Mutating a minibinder against archaemetzincin

A glutamate sits among a cluster of histidines in our target, archaemetzincin from a Hadesarchaea archaeon. That arrangement is the signature of a zinc protease active site.

Target sequence: MLIKIVCVGDVSLDLGEVGRGILGRLRPPLSGFVAGGRVDPPAGAYDERRGQYDGNAFLRSLLNLAGERILGVTELDLFTPGLNFIFGIAQCPGRAAVVSLNRLKPEFYGLPPDRGLLLERAVKECVHEIGHTFGLGHCGRKVCVMSFSNSVGDVDRKMSELCGECRTRLLAHA

Starting 70-residue minibinder: MKLRIVFRIGDEIVKEEYEVPDDNEEIEKLVKKRKKEVRKKYGDDKKLIIELWFIVGDDELLAHPHDQDR

A model of the two together, with the target as the first chain:
């Protein structure tokens, strides 16, 4: 199946590199990707008090796009009610997911820009959210890409790969 | 709408489900109240991970929760 990768707002990261990274970890069941296209953040998603965007609204807006599976990528900071921020949100199972690069950027933590590190983090979180679209929950194995990531440090410590059990479950849902 | 909250605190996993309005303020208030009670019951000093599922009919949205104390 193809995955459509769409920017929500402006994104400077090369989505071709992201798409290749995703394919390298999720083929099968993915057969390819279509990267490009840009949509505006959905109206009403910005919470002025928080300075953040509602991730539920971002996800729901992507369901208006054509495609078997849709991944939104944004540099805007996302939240859901009940959480201070999120790295992403997905239907589980379903066809849509969103990843925010905002808190994956070294700059967020006062460090110099690092495109390679940002790409690594982005691929991990994109593979994670796409895993949810195939019905995967969170994995107890800390090295699995489907494990909980409580911070960007946890993202750095996990691998970009599904463990054997999660890969088996993913292919059973595909 | 249903809200499923999964608390992972120490070695414990606590799963709860609520009928809630589609209202960010009400959902936020509920989650904060439940977080406080879970810490009180299982230990205030333990690492707590909160997983939220937003459920409307057959659609289940899973937020990827991170560092809620930063």
């Amino acid at each position: 199946m193809l995955i459509k990768i769409v920017c929500v707002g402006d994104v400077s990261l090369d989505l071709g590199e992201v798409g290749r990274g995703i394919l390298g970890r999720l083929r099968p069941p993915l057969s390819g990707f279509v990267a490009g296209g840009r949509v505006d953040p959905p109206a009403g998603a910005y919470d002025e008090r928080r300075g953040q965007y509602d991730g539920n609204a971002f996800l729901r807006s992507l369901l208006n796009l054509a495609g078997e599976r849709i991944l939104g990528v944004t540099e805007l900071d996302l939240f859901t009610p009940g959480l201070n921020f999120i790295f992403g949100i997905a239907q589980c199972p379903g066809r849509a997911a969103v990843v925010s690069l905002n808190r994956l950027k070294p700059e967020f933590y006062g460090l110099p820009p690092d495109r390679g590190l940002l790409l690594e983090r982005a691929v991990k979180e994109c593979v994670h959210e796409i895993g949810h679209t195939f019905g995967l929950g969170h994995c107890g194995r800390k090295v699995c890409v489907m494990s909980f990531s409580n911070s960007v440090g946890d993202v750095d410590r996990k691998m970009s790969e599904l463990c054997g059990e999660c890969r088996t479950r993913l292919l059973a849902h595909a | 709408m249903k809200l499923r909250i999964v608390f992972r605190i120490g070695d414990e996993i606590v799963k709860e489900e609520y009928e809630v309005p589609d209202d960010n303020e009400e959902i936020e208030k509920l989650v904060k109240k439940r977080k406080k009670e879970v810490r009180k019951k299982y230990g205030d000093d333990k690492k707590l991970i909160i997983e939220l599922w937003f459920i409307v009919g057959d659609d289940e949205l899973l937020a990827h929760p991170h560092d809620q104390d930063r």

The glutamate is target Glu129, and its neighbours are His128, His132 and His138. The binder's fourth strand runs into this site along target Gly88 to Cys92. All structures and binding effects here are computed, and none is measured in a laboratory.

Each variant is made from, and compared with, the best design so far, called the template. Mutated residues belong to the binder, and the partners they touch belong to the target.

1. Problem: What does Asn24Trp + Leu62Thr + Pro65His do? Asn24, in the first helix, hydrogen-bonds to target Asp54 and touches Pro81. Leu62 pairs its backbone with Ala90 and rests against Cys92, His132 and His138, while loop residue Pro65 touches Leu83. Solution: The variant is expected to be a much weaker binder and is dropped. Trp24 keeps the old contacts, but Thr62 and His65 only graze the target. Losing the strand pairing may contribute, though no mutation is isolated.

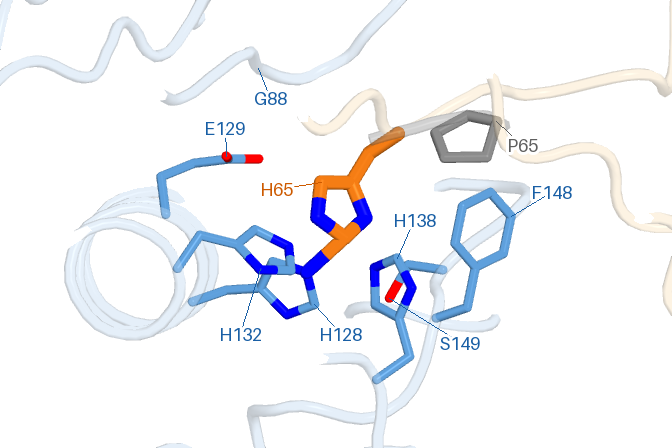
Pro65His near target Gly88, His138 and Phe148, with the old side chain gray, the new one orange and target residues blue. Throughout, dashed lines are the polar contacts of just the one model drawn; the description keeps to bonds found in a majority of the models.

2. Problem: What about Pro65Ser alone, at the proline touching target Leu83? Solution: This is predicted to be helpful, and Ser65 enters the template. Serine keeps the Leu83 contact and hydrogen-bonds to the Phe85 backbone, while binder His64 gains a hydrogen bond to target His138. A small, flexible residue probably lets the loop settle.

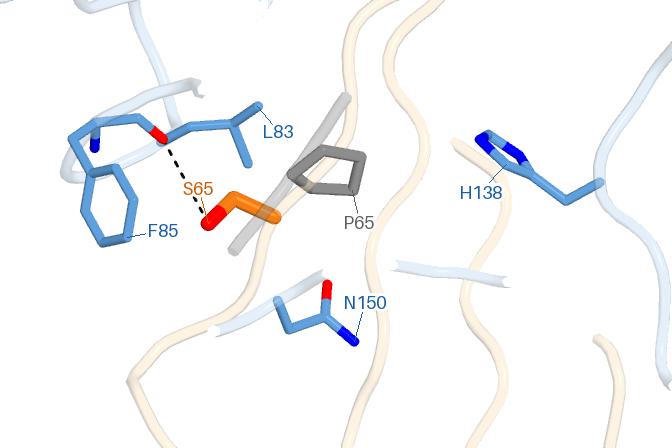
Pro65Ser with target Leu83 and Phe85.

3. Problem: How does Leu61Phe + His64Ser change the fourth strand? Leu61 touches target Leu59, Ile89 and Gln91. His64 lies against His128, His138 and Phe148, hydrogen-bonding to His138 and the Ser149 backbone. Solution: The pair is predicted to stabilize the complex, and both mutations are kept. Phe61 reaches further, adding Asn56, Arg60 and Leu63 on a target helix. Ser64 retains only His138 and Phe148, and Ser65 loses its new hydrogen bond, so the ring's wider coverage is the likelier benefit.

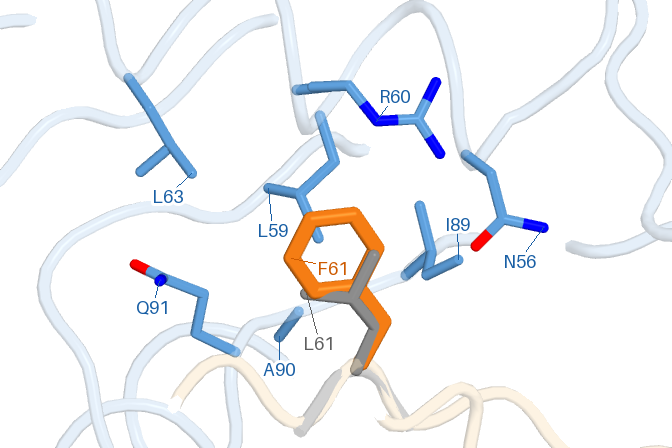
Leu61Phe with target Asn56, Leu59, Arg60, Leu63 and Ile89.

4. Problem: What happens with Phe61Lys, where the ring spans the target's helix and strand? Solution: By the model, this variant is less likely to bind, so Phe61 stays. Lysine touches only Leu59 and Ile89 and brings its positive charge near target Arg60. Lost packing and repulsion could both matter.

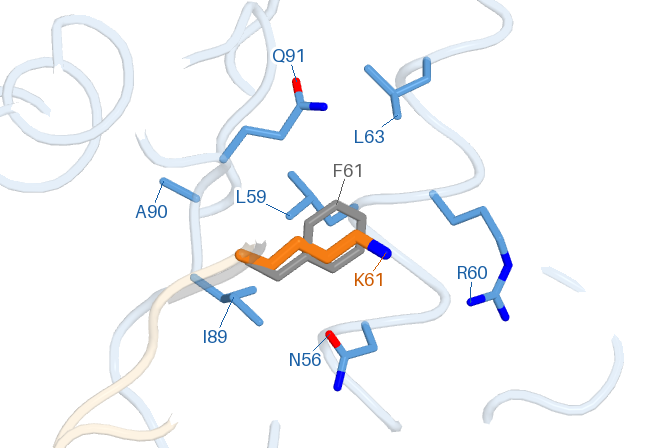
Phe61Lys with target Leu59, Arg60 and Ile89.

5. Problem: How does Phe54Trp fare? Phe54, in the third strand, nestles against target Asn56, Thr80 and Pro81. Solution: A large destabilization is predicted, and the template is unchanged. Tryptophan holds only Pro81, and binder Phe61 also loses Asn56. The bigger ring apparently fits this spot poorly.

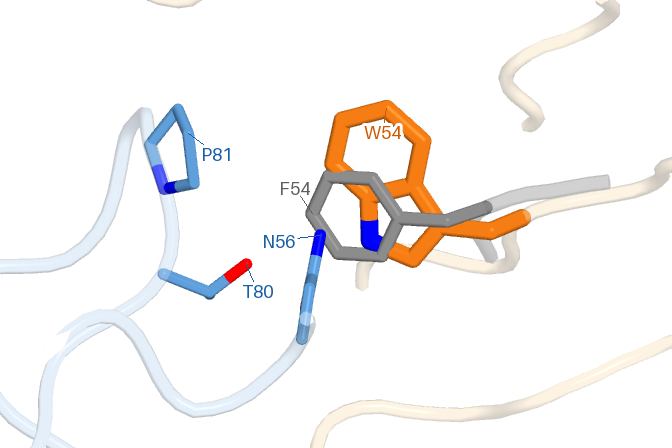
Phe54Trp with target Asn56, Thr80 and Pro81.

6. Problem: And Arg8Leu + Phe54Trp + Phe61Ala? Arg8, in the first strand, leans on target Phe148, while the phenylalanines cover Pro81 and the Asn56 helix. Solution: The combination is predicted to be very harmful and is discarded. Leu8 has no lasting contact, and Trp54 and Ala61 merely brush the target. Since Phe54Trp alone is predicted to be very harmful, the other mutations' share is unknown.

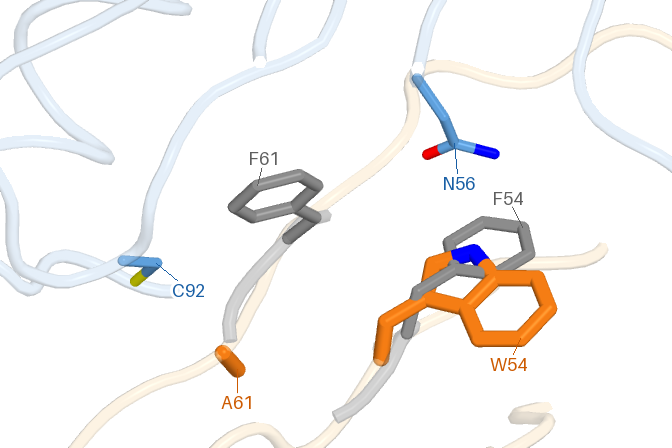
Phe61Ala and Phe54Trp with target Asn56 and Cys92, the old binder overlaid on the new pose.

7. Problem: What follows from Glu51Met + Leu52Lys + Leu62Ile? In the third strand, Glu51 hydrogen-bonds to target His138 and touches Phe148, and Leu52 covers Gly82 and Leu83. Leu62 pairs with Ala90. Solution: The model makes binding far less likely, and the template stands. Met51 keeps only Phe148, Lys52 disengages, and Ile62 loses the pairing. Like threonine, isoleucine branches near the backbone, which might be awkward here, but neither is tried alone.

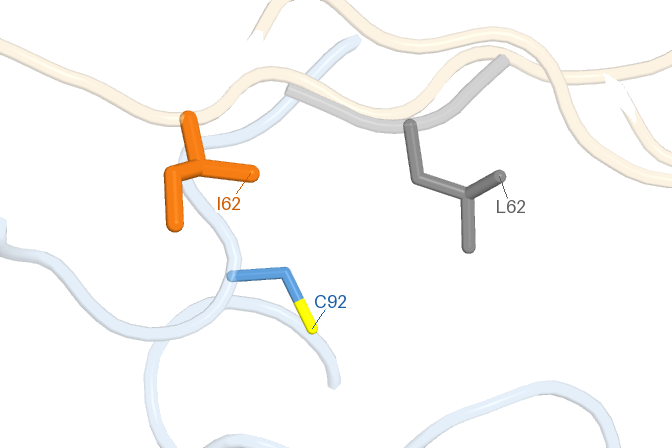
Leu62Ile with target Cys92, the old binder overlaid on the new pose.

8. Problem: What is the effect of Ile49Asn + Glu60Lys + Ser64Glu? Ile49, in the third strand, touches target Phe148. Glu60 pairs its backbone with Cys92, and Ser64 hydrogen-bonds to His138 beside Phe148. Solution: This variant is expected to be a stronger binder and becomes the template. Asn49 adds a hydrogen bond to Asn150, and Lys60 preserves the pairing. Glu64 hydrogen-bonds to His128, His132 and His138, despite the like charge of nearby Glu129. A carboxylate plausibly suits the histidine cluster, though the credit cannot be divided.

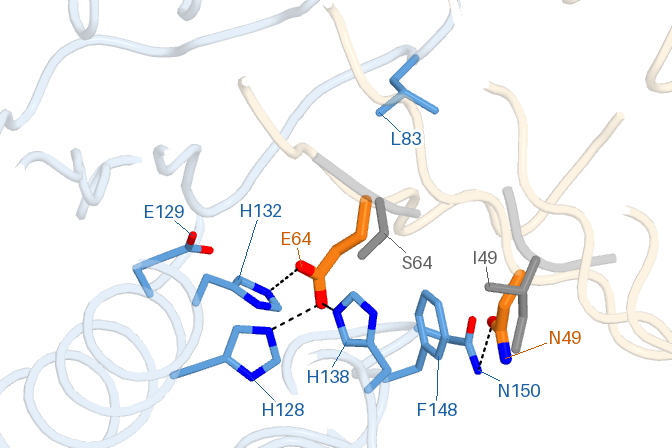
Ser64Glu and Ile49Asn with target His128, Glu129, His132, His138 and Asn150.

9. Problem: Where does Asn49Ile + Lys60Glu + His66Ala lead? Asn49 bonds to target Asn150 and Lys60 to the Cys92 backbone. Loop residue His66 touches Phe85, Ile86, Phe87 and Asn150, and hydrogen-bonds to the backbones of Phe87 and Ser149. Solution: These mutations are predicted to destabilize the complex and are not kept. Ala66 contacts only Asn150, Ile49 loses the hydrogen bond, and Glu60 still pairs. Removing the histidine ring is a plausible cause, although the reversions may contribute.

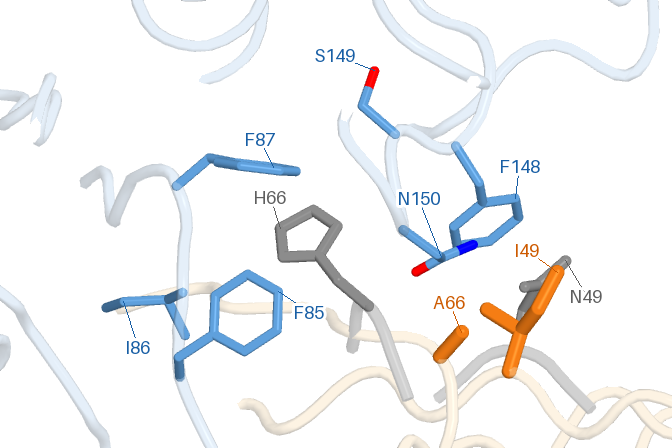
His66Ala and Asn49Ile with target Phe85, Phe87, Phe148 and Asn150.

10. Problem: How does Asn24Val + Val31Leu + Phe61Val compare? In the first helix, Asn24 bonds to target Asp54 and Val31 touches Gly82. Phe61 lies along the Asn56 helix. Solution: A weaker binder is expected, so the template holds. Leu31 keeps Gly82, but Val24 gives up the hydrogen bond and Val61 reaches only Leu59 and Ile89. Either loss could explain the result.

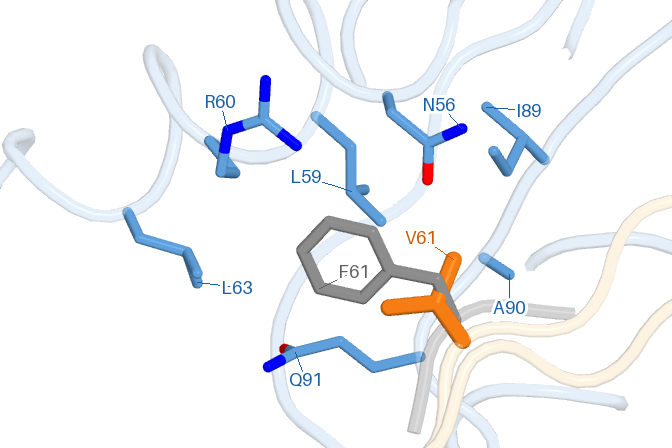
Phe61Val with target Leu59, Arg60 and Ile89.

11. Problem: What does Phe61Lys do in the current template, where the ring touches target Asn56, Leu59, Arg60, Leu63 and Gln91? Solution: It is again predicted to be harmful and is rejected. Lysine meets only Leu59 and Ile89. No close approach to Arg60's charge appears this time, suggesting that lost packing is the common cause.

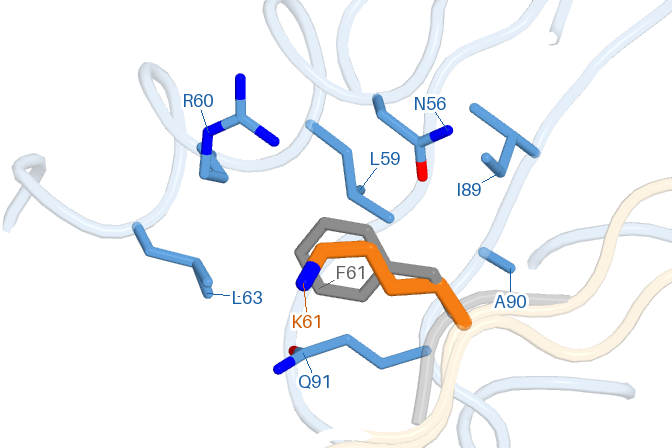
Phe61Lys with target Asn56, Leu59, Arg60 and Ile89.

12. Problem: What comes of Lys35Met + Leu62Glu + Glu64Gly? Helical Lys35 skims target Gly82, Leu62 rests on Cys92 and His132, and Glu64 bonds to the histidine cluster. Solution: The variant is far less likely to bind, by the model, and is set aside. Met35 and Gly64 make little or no contact. Glu62 keeps the Ala90 pairing and bonds to His132 and His138, close to Glu129, but misses His128 and Cys92. A carboxylate here apparently cannot make up for what is removed.

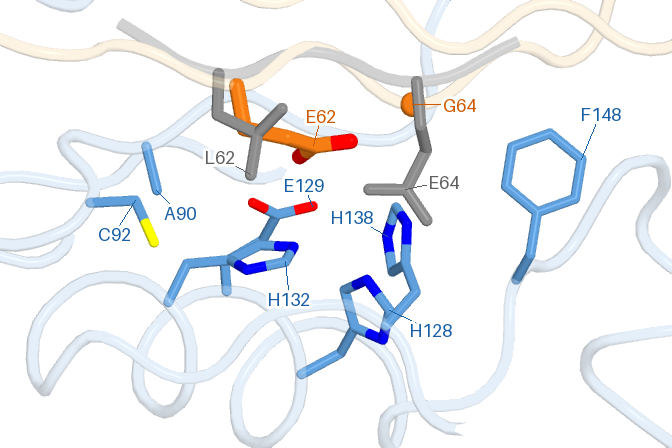
Leu62Glu and Glu64Gly with target His128, Glu129, His132 and His138.

13. Problem: What about Arg8Lys + Glu28Lys + Glu51Phe? Arg8 touches target Phe148, helical Glu28 forms a salt bridge with Arg50, and Glu51 bonds to His138. Solution: Predicted stability falls sharply, and none is carried forward. Lys8 drifts off, Lys28 faces Arg50 with a like charge, and Phe51 touches His138 and Phe148 without hydrogen bonding. Repulsion and the missing bond are both reasonable suspects.

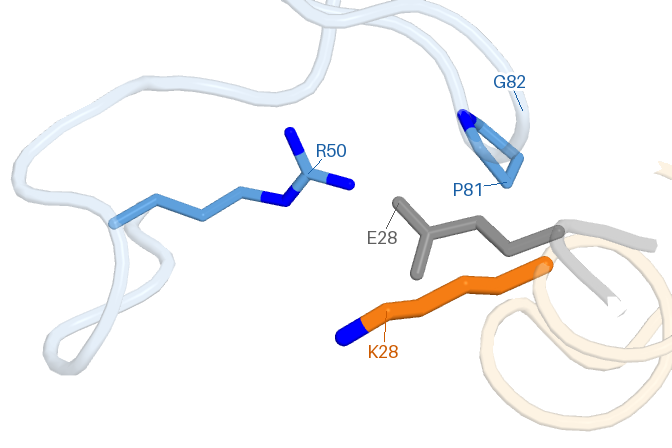
Glu28Lys with target Arg50, Pro81 and Gly82.

14. Problem: How does the complex respond to Glu51Asp + His66Gln? Glu51 meets target His138 and Phe148, and His66 lies along Phe85 to Phe87. Solution: The model expects a weaker binder, leaving the template as it is. Asp51 still bonds to His138, though it no longer packs against it. Gln66, like alanine, retains only Asn150, which suggests that histidine's ring matters.

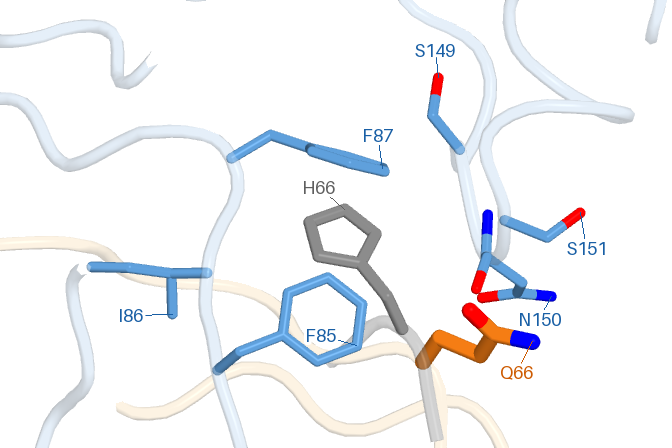
His66Gln with target Phe85, Ile86, Phe87 and Asn150.

15. Problem: What does Asn49Val + Ile50Leu + Phe54Arg do to the third strand? Asn49 bonds to target Asn150, Ile50 touches Leu83, and Phe54 meets Asn56, Thr80 and Pro81. Solution: The set is predicted to be strongly harmful and is abandoned. Val49 loses Asn150 and Leu50 leaves Leu83. Arg54 bonds to Asn56 but sits near positive Arg60, and binder Phe61 loses much of its helix contact. The disturbance seems to spread beyond the mutated residues.

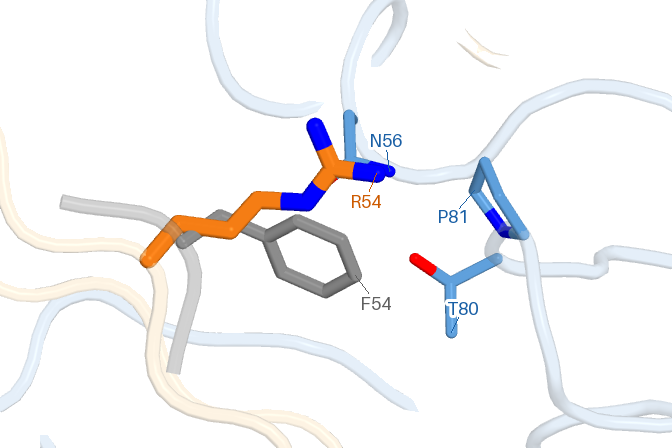
Phe54Arg with target Asn56, Thr80 and Pro81.

16. Problem: How does Asn24His + Phe54Lys + Lys60Glu turn out? Asn24 meets target Asp54 and Pro81, Phe54 also covers Pro81, and Lys60 pairs with Cys92. Solution: This is expected to be a far weaker binder, and the template remains. His24 keeps its partners and adds Phe79, and Glu60 still pairs. Lys54 hardly reaches Asn56, making the lost phenylalanine the likeliest cause.

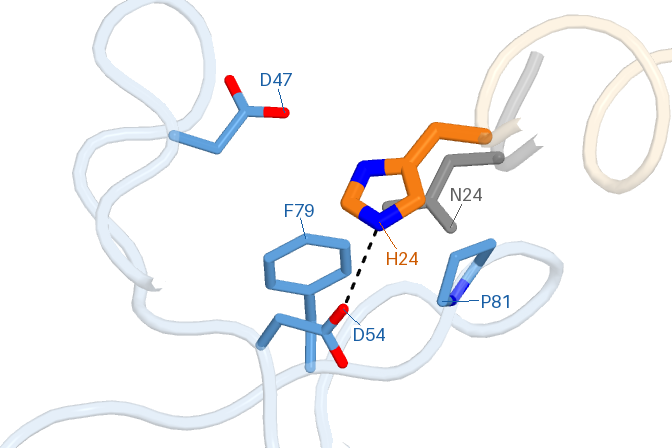
Asn24His with target Asp54, Phe79 and Pro81.

17. Problem: What results from Arg8Ile + Glu28Gln, given Arg8's contact with target Phe148 and Glu28's salt bridge to Arg50? Solution: The pair is predicted to be harmless but no improvement, so it is not adopted. Ile8 still touches Phe148, while Gln28 hydrogen-bonds to Arg50 and the Gly82 backbone. Neutral hydrogen bonds can apparently stand in for the salt bridge.

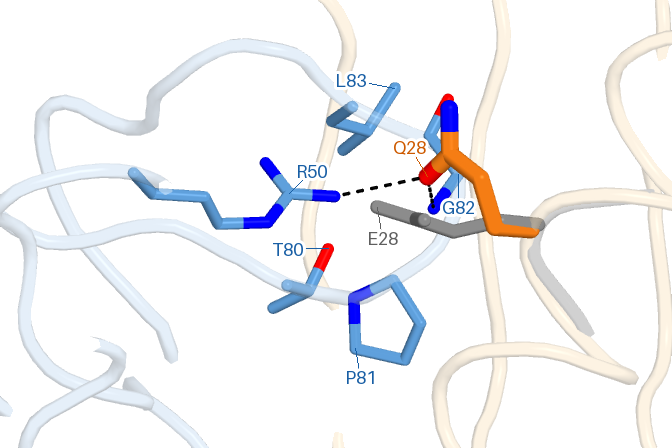
Glu28Gln with target Arg50 and Gly82.

18. Problem: What happens with Leu48Lys + Lys60Pro + Phe61Leu? Leu48, in the third strand, grazes target Asn150, Lys60 pairs with Cys92, and Phe61 covers the Asn56 helix. Solution: Binding becomes much less likely in the model, and the variant is dropped. It cannot be placed reliably on the target, so its contacts offer no explanation. Proline lacks a backbone NH and may disrupt the strand pairing.

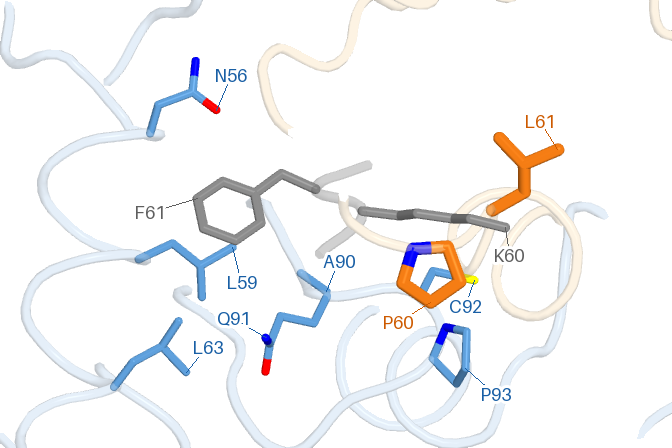
Phe61Leu and Lys60Pro with target Asn56, Leu59 and Cys92, the variant overlaid on the earlier design's pose.

The best design overall is variant 8, which differs from the start by Ile49Asn + Glu60Lys + Leu61Phe + His64Glu + Pro65Ser. It is expected to be a much stronger binder, and its interface is predicted with confidence.

Final sequence: MKLRIVFRIGDEIVKEEYEVPDDNEEIEKLVKKRKKEVRKKYGDDKKLNIELWFIVGDDKFLAESHDQDR

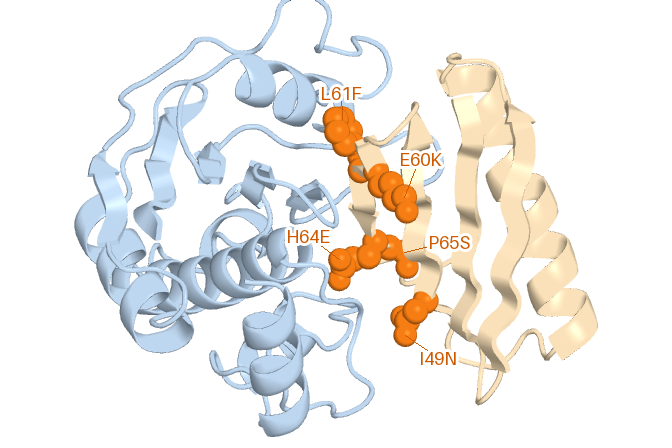
The final complex, with the target pale blue, the binder pale orange and side chains that differ from the start as orange spheres.

So what does this target want? The predictions favor a binder strand paired with target Ala90 and Cys92 through positions 62 and 60, with leucine at 62. They favor phenylalanine at 61 against the Asn56 helix and at 54 against Thr80 and Pro81.

Among polar contacts, they favor Glu64 in the histidine cluster, Glu51 beside target His138, Asn49 beside Asn150, and His66 along Phe85 to Phe87, with a small serine at 65. Position 28 appears to accept an acidic or neutral partner for target Arg50. Many of these preferences rest on combined mutations and remain tentative.

The clearest things to avoid, by the model, are tryptophan at 54 and lysine at 61. Grouped mutations also argue against positive charges at 28 and 54, small side chains at 61, proline at 60, and replacing Leu62 or His66.